The starting design was a 68-residue minibinder directed at a bacterial protein containing a xylose isomerase-like TIM barrel domain.

Target sequence: MTTTLPIALQLYTVRDLLREDFEGVIHRVAEIGYEGVETAGFPASTTPEKATRLFARLGLEVTSAHTPLPLGDDKNRVLDAAAVLDCRRIISGHLPPEEYASIDKIKRACGRLNEANAVAVANGLEFGVHNHWWEFQTVKGQYPYQFWLEELDPAIFFELDLYWIQSAGLDPVEIIKAFGNRAPLLHVKDGPTPSDTSAPMTAVGDGVLDYPDFIEAALSSAEWLIVELDRCATDMMTAVEKSYRYLSEIAI

Starting binder sequence: EYSLAEQYKRQKKLYKDLKEKYDKKKKNHNDDDEDDKKDLKKLKKKLFRYELQLDEYGLFYDYYYKNR

Computed backbone of the complex, before any changes:
């Protein structure tokens, strides 16, 4: 039983391990105590149907799925996959910094995200947006994330990555408050040098991010903590376990 | 209006071009030159970002295209 928010794992974290032994890795994630998973596609070592049955058998909730935008040639692929996963929340997190490189481009990106939301909602899904660091850096003196708050349909939710927000030089507590109830999902990462976005990460709790303060700020708005380590200086499964232990033991 | 398959193909080319630029810069750089060191570090950060994007696109491509 957690003393705070429920904890999930973004499976991108263990992508290399999943290629080798999908079922064994997912069993280990459940054994550690993770209550959910977030997906980001699957390796060829499984199918969506096999993966979904495994999650259900192990009592792992699928909190969300990172997907391509459900637009154009990808529309039906994304919608069909969401139906197989029995997952209502899909998330776009892969718009590169080039899409935000000018005010005009930022507005076009918002338009595309609003279009994706309309498609998702028409098909019974919720659509969310996930950040990296560049959405929290200035473009002509303005932040792309402020255009998200101003121009995106209010039904669009956010998955805030607190590590990347701190990498951008902003205070995660202030950003959590600014997004409020629009940010039900939090990505949690850690590392010794967040200002160097190329630096390897560590287990959550071994780095410099002040997660007790961030989680306290998010208690009234967040529904899930979602661990994601893009790459780690140490053994990844060990870091995944240590991250869970640290987060589950935070006294709030 | 790019599909996932087109985005993945384009990102592979961008990564290849940047990797080549980085490798040439790394081979020819002067460790005693602070501007060279800064330039190399900027390229390394950009290369890392491209690697993460390729990893994500590859997982999406395997899931949405190769397993169907």
């Amino acid at each position: 039983m957690t003393t705070t928010l429920p904890i999930a794992l973004q499976l991108y974290t263990v992508r290399d391990l999943l290629r080798e032994d999908f079922e064994g890795v997912i069993h280990r994630v459940a054994e550690i105590g993770y209550e959910g998973v977030e997906t980001a596609g699957f390796p060829a070592s499984t199918t969506p149907e096999k993966a979904t049955r495994l999650f259900a058998r192990l009592g792992l909730e699928v909190t969300s799925a990172h997907t391509p935008l459900p637009l154009g040639d990808d529309k039906n692929r994304v919608l069909d996959a969401a139906a197989v996963l029995d997952c209502r929340r899909i998330i776009s997190g892969h718009l590169p910094p080039e899409e935000y490189a000018s005010i005009d481009k930022i507005k076009r990106a918002c338009g595309r995200l609003n279009e994706a939301n309309a498609v998702a909602v028409a098909n019974g899904l919720e659509f969310g947006v996930h950040n990296h660091w560049w959405e929290f850096q200035t473009v002509k003196g303005q932040y792309p994330y402020q255009f998200w708050l101003e121009e995106l349909d209010p039904a669009i939710f956010f998955e805030l990555d607190l590590y990347w927000i701190q990498s951008a030089g902003l205070d995660p507590v202030e950003i959590i408050k600014a997004f409020g109830n629009r940010a039900p999902l939090l990505h949690v990462k850690d590392g010794p040098t967040p200002s160097d976005t190329s630096a390897p990460m560590t287990a959550v709790g071994d780095g410099v991010l002040d997660y007790p303060d961030f989680i306290e700020a998010a208690l009234s708005s967040a529904e899930w903590l979602i661990v994601e380590l893009d790459r780690c200086a140490t053994d990844m499964m060990t870091a995944v376990e240590k991250s869970y232990r640290y987060l589950s033991e935070i006294a709030i | 209006e790019y599909s996932l398959a087109e985005q993945y193909k384009r990102q592979k080319k961008l990564y290849k071009d940047l990797k080549e630029k980085y490798d040439k810069k790394k081979k020819n750089h002067n460790d005693d030159d602070e501007d060279d060191k800064k330039d190399l570090k900027k390229l390394k950060k950009k290369l890392f970002r491209y690697e993460l994007q390729l990893d994500e696109y590859g997982l999406f491509y395997d899931y949405y295209y190769k397993n169907r």

Nothing was measured in a laboratory: every structure and outcome described here is a computational prediction.

The binder met the target mainly through its second helix. Toward one end of the contact, binder Phe48 lay on target Thr197, Ser198 and Arg231, while binder Arg49 rested against target Pro97, Trp133 and Trp134. In the middle, binder Leu52, Asp55 and Leu59 gathered around target Tyr12, and binder Tyr57 and Phe60 reached target His94. At the far end, binder Tyr63, Tyr64 and Tyr65 spread over a surface that included target Phe42, Pro68, Asp74, Arg77 and Ala81. Leu4, in the binder's first helix, also met target Pro68 and Asp74.

Each variant was built from and compared with the reference, the best design up to that point, which was initially the starting design.

## Variant 1: Asn67Val

Replacing binder Asn67 with valine left predicted binding about the same. In the binder's C-terminal loop, the asparagine had only grazed target Phe42, Pro43, Ala44 and Thr46, and the valine merely brushed target Pro48. Neither the polar nor the nonpolar side chain found a firm partner, and Asn67 was retained.

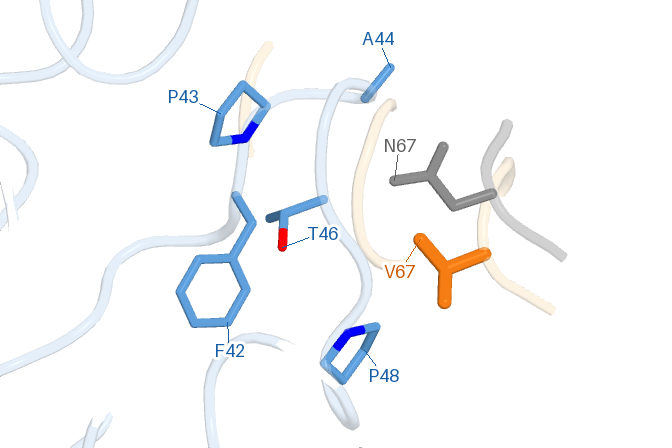
Binder Asn67Val near target Phe42, Pro43, Ala44, Thr46 and Pro48, with the old side chain gray, the new one orange and target residues blue. Dashes in these pictures mark polar contacts in a single prediction; only those that persist from model to model count as bonds in the text.

## Variant 2: Leu52Tyr and Tyr65Leu

Leu52Tyr with Tyr65Leu, both in the binder's second helix, gave a predicted loss. Leu52 had packed against target Asp230 and made a backbone hydrogen bond to target Tyr12. Tyr65 had hydrogen-bonded to target Asp74 and leaned on target Arg77. The variant could not be placed reliably, so its contacts are unknown. A ring may have crowded position 52, and leucine cannot supply the hydroxyl of Tyr65, but the two effects could not be separated. Neither replacement was kept.

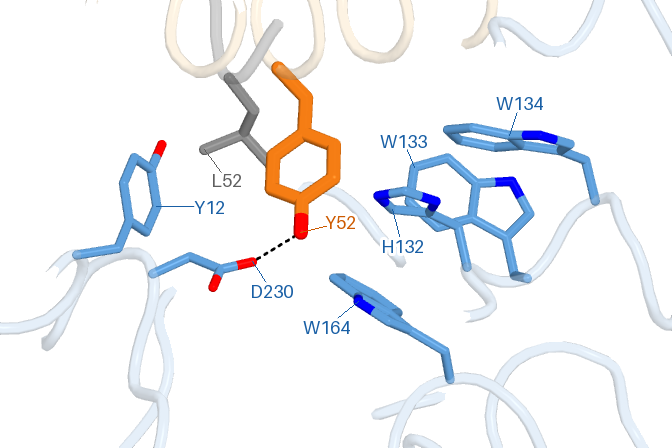
Binder Leu52Tyr among target Tyr12, His132, Trp133, Trp134, Trp164 and Asp230.

## Variant 3: Lys41Arg and Tyr64His

Lys41Arg and Tyr64His together made no appreciable difference to the prediction. Binder position 41, in the second helix, had no consistent target partner with either side chain. Further along that helix, Tyr64 had covered target Pro68, Arg77, Val78 and Ala81, with a backbone hydrogen bond to Arg77. The smaller histidine kept only the packing on Pro68 and Arg77. New contacts from binder Gln53 to target His94 and from binder Leu59 to target Pro43 may have compensated. The reference stood.

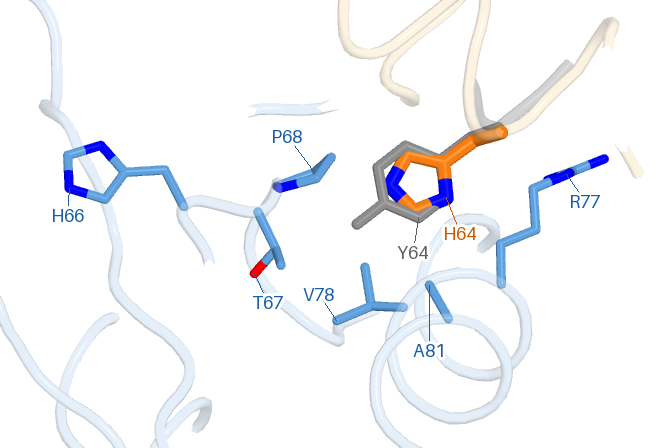
Binder Tyr64His beside target Pro68, Arg77, Val78 and Ala81.

## Variant 4: Tyr64Trp

A predicted loss followed Tyr64Trp. The tryptophan still lay on target Pro68, Arg77 and Val78, but the backbone hydrogen bond disappeared, and both this position and binder Tyr63 lost contact with target Ala81. Because the histidine variant had also given up that bond without a penalty, the bulk of the fused ring, unsettling its neighbor, was a likelier cause. The replacement was discarded.

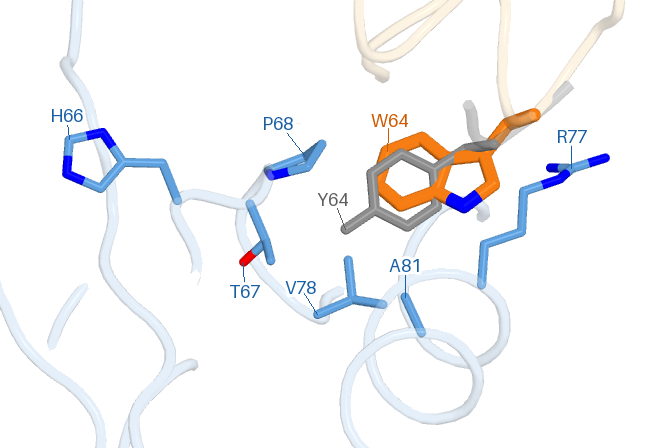
Binder Tyr64Trp beside target Pro68, Arg77, Val78 and Ala81.

## Variant 5: Tyr64Phe

Tyr64Phe was neutral in the prediction. The binder's phenylalanine kept the contacts with target Pro68, Arg77 and Ala81, traded Val78 for Thr67 and lacked the backbone hydrogen bond. This suggested that the site needed a single ring of suitable size more than a hydroxyl. Tyr64 stayed in the reference.

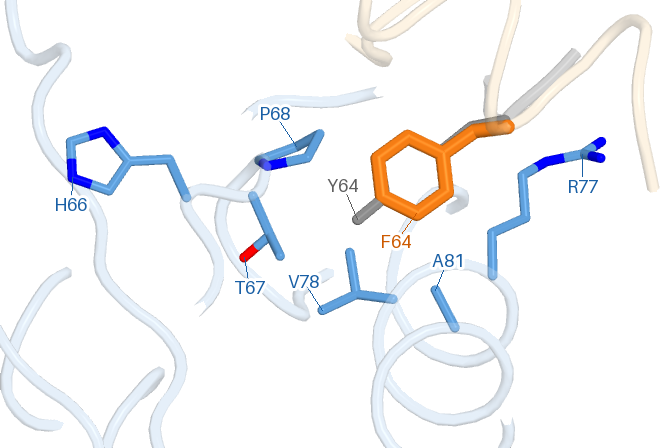
Binder Tyr64Phe beside target Thr67, Pro68, Arg77, Val78 and Ala81.

## Variant 6: Arg68Asn

With Arg68Asn, at the binder's C terminus, predicted binding hardly moved. The arginine had skimmed target Pro48 and Ala81, and the asparagine skimmed only Pro48. The positive charge apparently contributed little at this edge. The replacement was not adopted.

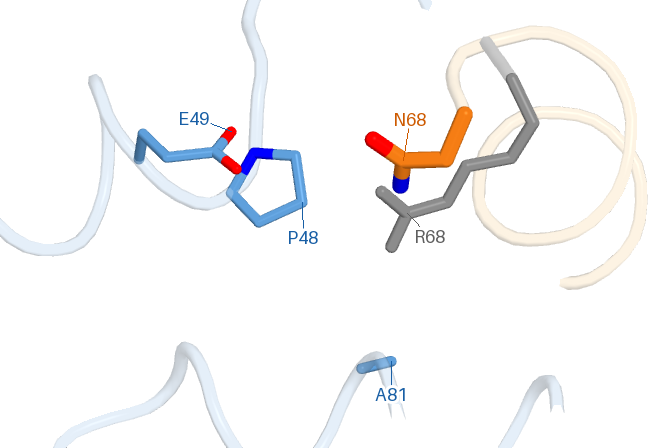
Binder Arg68Asn near target Pro48, Glu49 and Ala81.

## Variant 7: Ser3Tyr and Tyr65Lys

Combining Ser3Tyr and Tyr65Lys produced a large predicted loss. Ser3, in the binder's N-terminal loop, had sat at the fringe of target Asp73 and Asp74, while binder Tyr65 had engaged target Asp74 and Arg77. No dependable bound arrangement emerged for the variant. Lysine might pair with an aspartate, but it would also bring a positive charge near Arg77 and remove the ring that lay against it. Tyr65 had been removed in variant 2 as well, which cast suspicion on its loss, although the bulky Tyr3 could also have been responsible. Both replacements were dropped.

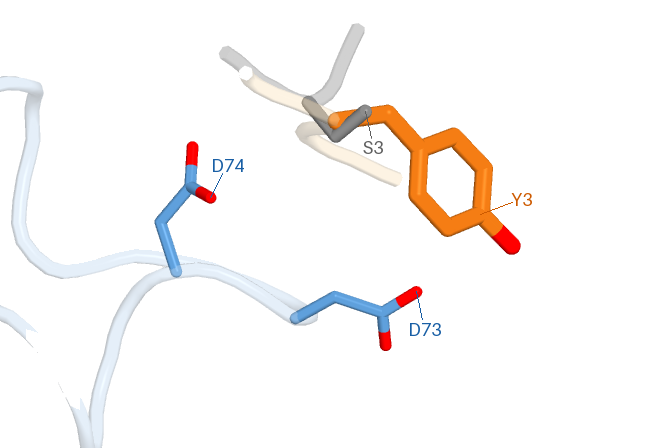
Binder Ser3Tyr near target Asp73 and Asp74.

## Variant 8: Arg68His

Arg68His brought neither a predicted gain nor a loss. The binder's terminal histidine kept a glancing contact with target Pro48 and gave up the one with Ala81. Like asparagine, it found little to hold, and the reference was unchanged.

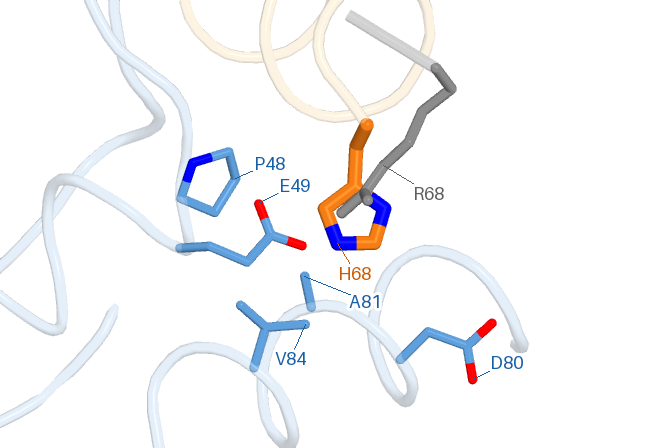
Binder Arg68His near target Pro48, Glu49, Asp80, Ala81 and Val84.

## Variant 9: Glu56Tyr

Glu56Tyr yielded a predicted gain. At the center of the binder's interface helix, the glutamate had made only marginal contact with target Tyr12, His66, Gly93 and His94. The tyrosine packed against Tyr12 and His94. A broad ring probably filled this aromatic site better than a flexible carboxylate, which is also costly to shield from water. This variant became the reference.

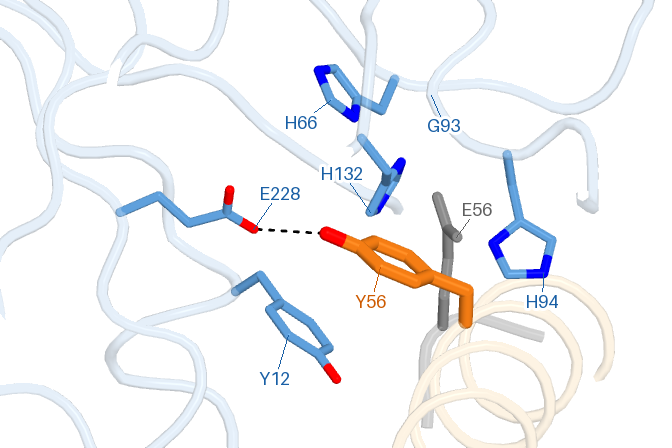
Binder Glu56Tyr among target Tyr12, His66, Gly93, His94, His132 and Glu228.

## Variant 10: Arg68Gln

The prediction was indifferent to Arg68Gln. In the new reference, binder Arg68 rested on target Ala44, whereas the glutamine only brushed target Ala81. Binder Asn67 took over the Ala44 contact, and binder Glu1 formed a salt bridge with target Arg112. These shifts at the chain ends brought no net benefit, and Arg68 remained.

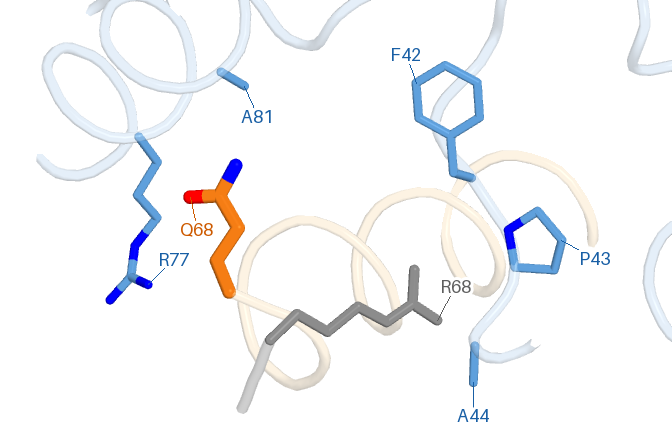
Binder Arg68Gln near target Phe42, Pro43, Ala44, Arg77 and Ala81.

## Variant 11: Gln53Ile

Exchanging binder Gln53 for isoleucine led to a predicted gain. From the second helix, the glutamine had hovered near target His94, Pro96 and Pro97. The isoleucine settled against His94, Pro97 and Trp134, whose ring surfaces plausibly suited a branched hydrocarbon better than an amide. In addition, binder Gln11 reached target Pro96, binder Tyr50 hydrogen-bonded to target Glu98, and binder Leu52 met target Trp133. Ile53 joined Tyr56 in the reference.

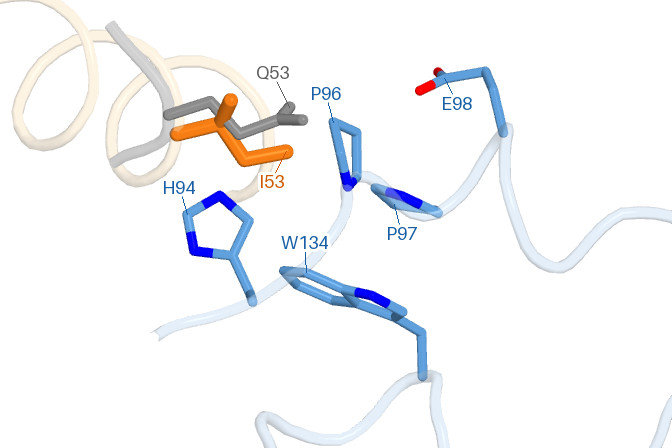
Binder Gln53Ile beside target His94, Pro96, Pro97, Glu98 and Trp134.

## Variant 12: Phe48Tyr and Leu59Tyr

A predicted gain came from pairing Phe48Tyr with Leu59Tyr in the binder's second helix. Tyr48 kept the phenylalanine's contacts with target Thr197, Ser198 and Arg231, but not Trp133. Leu59 had packed only on target Tyr12 in the reference; Tyr59 also reached Arg15 and Ala40 and hydrogen-bonded to the Ala40 backbone.

Nearby, binder Leu52 gained target Arg231, binder Ile53 gained target Trp133, and binder Tyr56 added a backbone hydrogen bond to target Tyr12. Binder Arg49 left target Pro97 and Trp134, and binder Gln11 left target Pro96. The longer reach and hydroxyl of Tyr59 offered a plausible explanation, but neither replacement was tested alone. Both were carried into the reference.

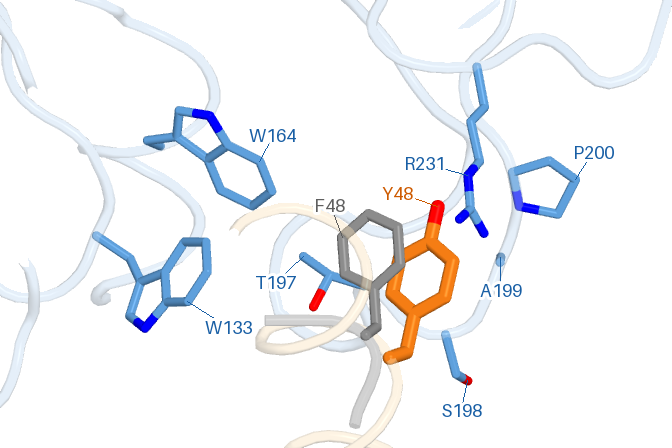
Binder Phe48Tyr near target Trp133, Trp164, Thr197, Ser198 and Arg231.

## Variant 13: Ser3Thr

Ser3Thr had no evident effect on predicted binding. Both small hydroxyl side chains stayed just at the edge of target Asp73 and Asp74, so the added methyl group seemed to find no partner. The binder kept Ser3.

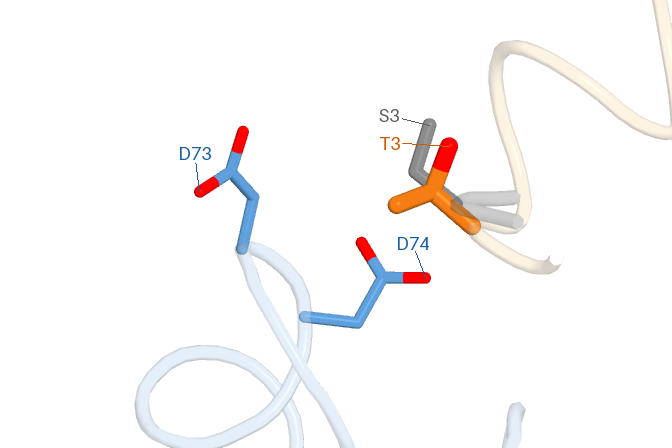
Binder Ser3Thr near target Asp73 and Asp74.

## Variant 14: Arg49Met

Predicted binding held level with Arg49Met. Binder Arg49 had lain on target Trp133 and hydrogen-bonded to target Thr197. Methionine gave up that bond but packed on Pro97, Trp133 and Trp134. Among other shifts, binder Gln7 gained a hydrogen bond to target Glu99, while binder Tyr57 lost one to the target His94 backbone. Nonpolar packing appeared to offset the lost polar contact, and the replacement was not taken forward.

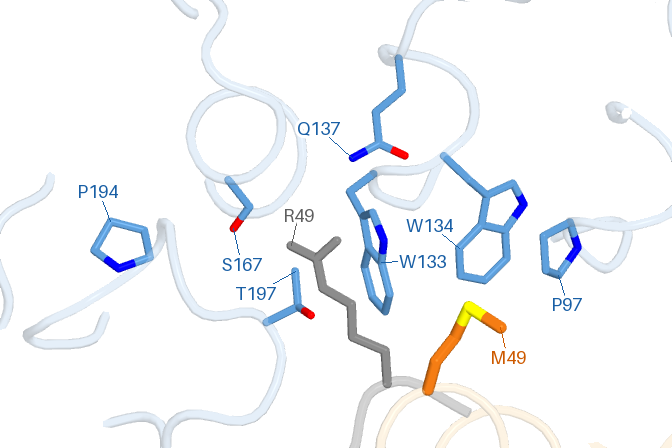
Binder Arg49Met near target Pro97, Trp133, Trp134 and Thr197.

## Variant 15: Lys45Met

Lys45Met likewise left the prediction much as it was. In the binder's second helix, Lys45 had donated a hydrogen bond to the backbone of target Ser195. Methionine could not, and only skirted the target loop from Ser195 to Ser198. The bond was probably worth little at the rim, where water competes for it. Lys45 was retained.

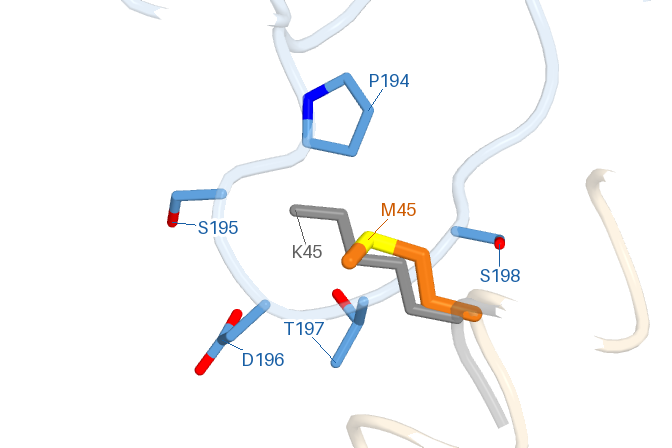
Binder Lys45Met beside target Pro194, Ser195, Asp196, Thr197 and Ser198.

## Variant 16: Lys66Val

No predicted change of note accompanied Lys66Val. Although it followed the run of tyrosines at the end of the binder's second helix, this position made no lasting target contact as either lysine or valine. The reference stayed as it was.

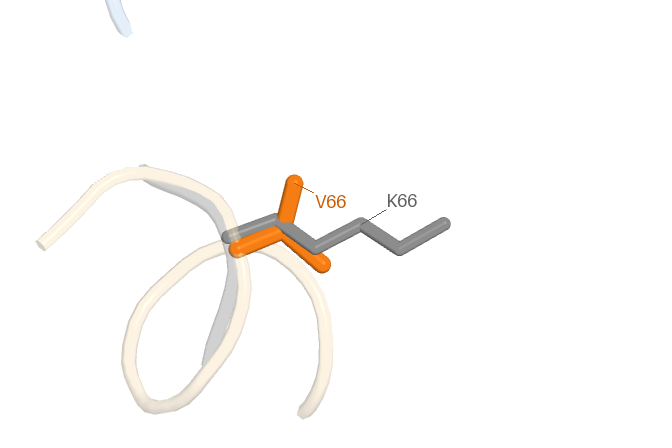
Binder Lys66Val, with no target residue close enough to be drawn.

## Variant 17: Tyr2Phe and Tyr64Phe

Tyr2Phe together with Tyr64Phe resulted in a predicted loss. In the binder's N-terminal loop, Tyr2 had packed against target Glu99, which Phe2 scarcely reached. Binder Phe64 lost target Val78 but kept Pro68, Arg77, Ala81 and the backbone hydrogen bond. Elsewhere, binder Tyr48 lost target Arg231 and binder Ile53 lost target Trp133, although binder Gln11 regained target Pro96. The earlier neutrality of Tyr64Phe pointed toward position 2, but that test used a different reference, so the attribution remained tentative. Neither replacement was kept.

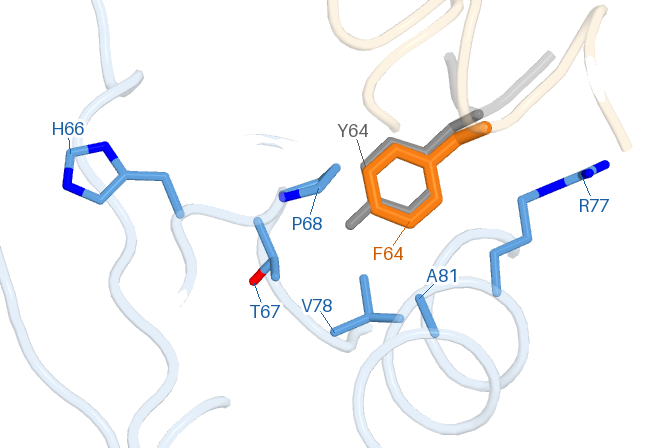
Binder Tyr64Phe beside target His66, Thr67, Pro68, Arg77, Val78 and Ala81.

## Variant 18: Arg49Met and Phe60Leu

Arg49Met combined with Phe60Leu was predicted to bind about as well as the reference. Binder Met49 again exchanged the hydrogen bond to target Thr197 for wider packing on Pro97 and the tryptophans. In the same helix, binder Phe60 had contacted target Ala40, His66 and His94, whereas leucine reached only Ala40. Binder Tyr59 also lost its hydrogen bond to the target Ala40 backbone. Since Arg49Met alone was neutral, the smaller residue at position 60 appeared tolerated, which the reduced contacts did not explain. The reference was retained.

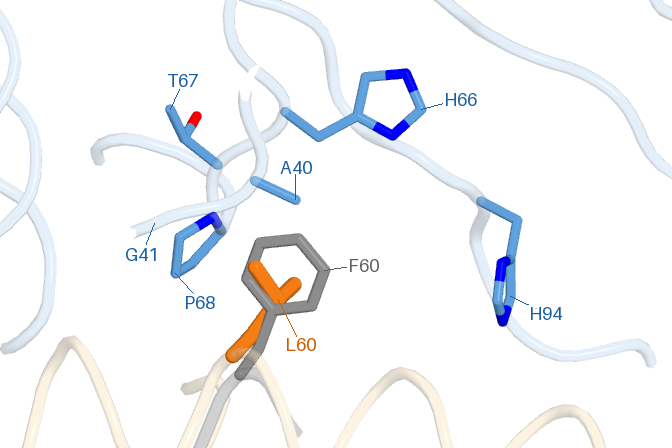
Binder Phe60Leu near target Ala40, Gly41, His66, Thr67, Pro68 and His94.

## The final design

The best design was variant 12, which carried Phe48Tyr, Gln53Ile, Glu56Tyr and Leu59Tyr. It represented a large predicted gain over the starting design, and its interface was modelled with confidence.

Final binder sequence: EYSLAEQYKRQKKLYKDLKEKYDKKKKNHNDDDEDDKKDLKKLKKKLYRYELILDYYGYFYDYYYKNR

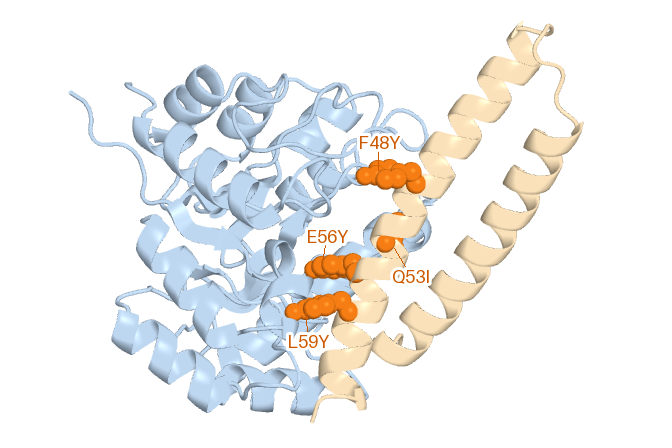
The whole final complex, with the target pale blue, the binder pale orange and the side chains that differ from the start shown as orange spheres.

## What the target wants from a binder

The predictions favored a helix that fills the target's ring-rich central surface. The clearest preferences were tyrosine at binder position 56, against target Tyr12 and His94, and isoleucine at 53, against target Pro97, Trp133 and Trp134. Each replaced a polar residue that had been close to the target without packing on it. Tyrosines at binder positions 48 and 59 were favored as a pair, the first lying on target Thr197, Ser198 and Arg231 and the second on target Tyr12, Arg15 and Ala40.

Around this core, the models supported a single aromatic ring at binder position 64, over target Pro68 and Arg77. They also argued for keeping binder Tyr65 beside target Asp74 and Arg77 and, more tentatively, binder Leu52, Tyr2 and a small residue at position 3, although the losses at these positions all came from paired replacements. Binder position 49 accepted arginine or methionine, and position 60 accepted leucine alongside Met49.

The predictions disfavored tryptophan at binder position 64 and both combinations that removed Tyr65. The replacements tried at the peripheral binder positions 41, 45 and 66 to 68 offered no predicted benefit.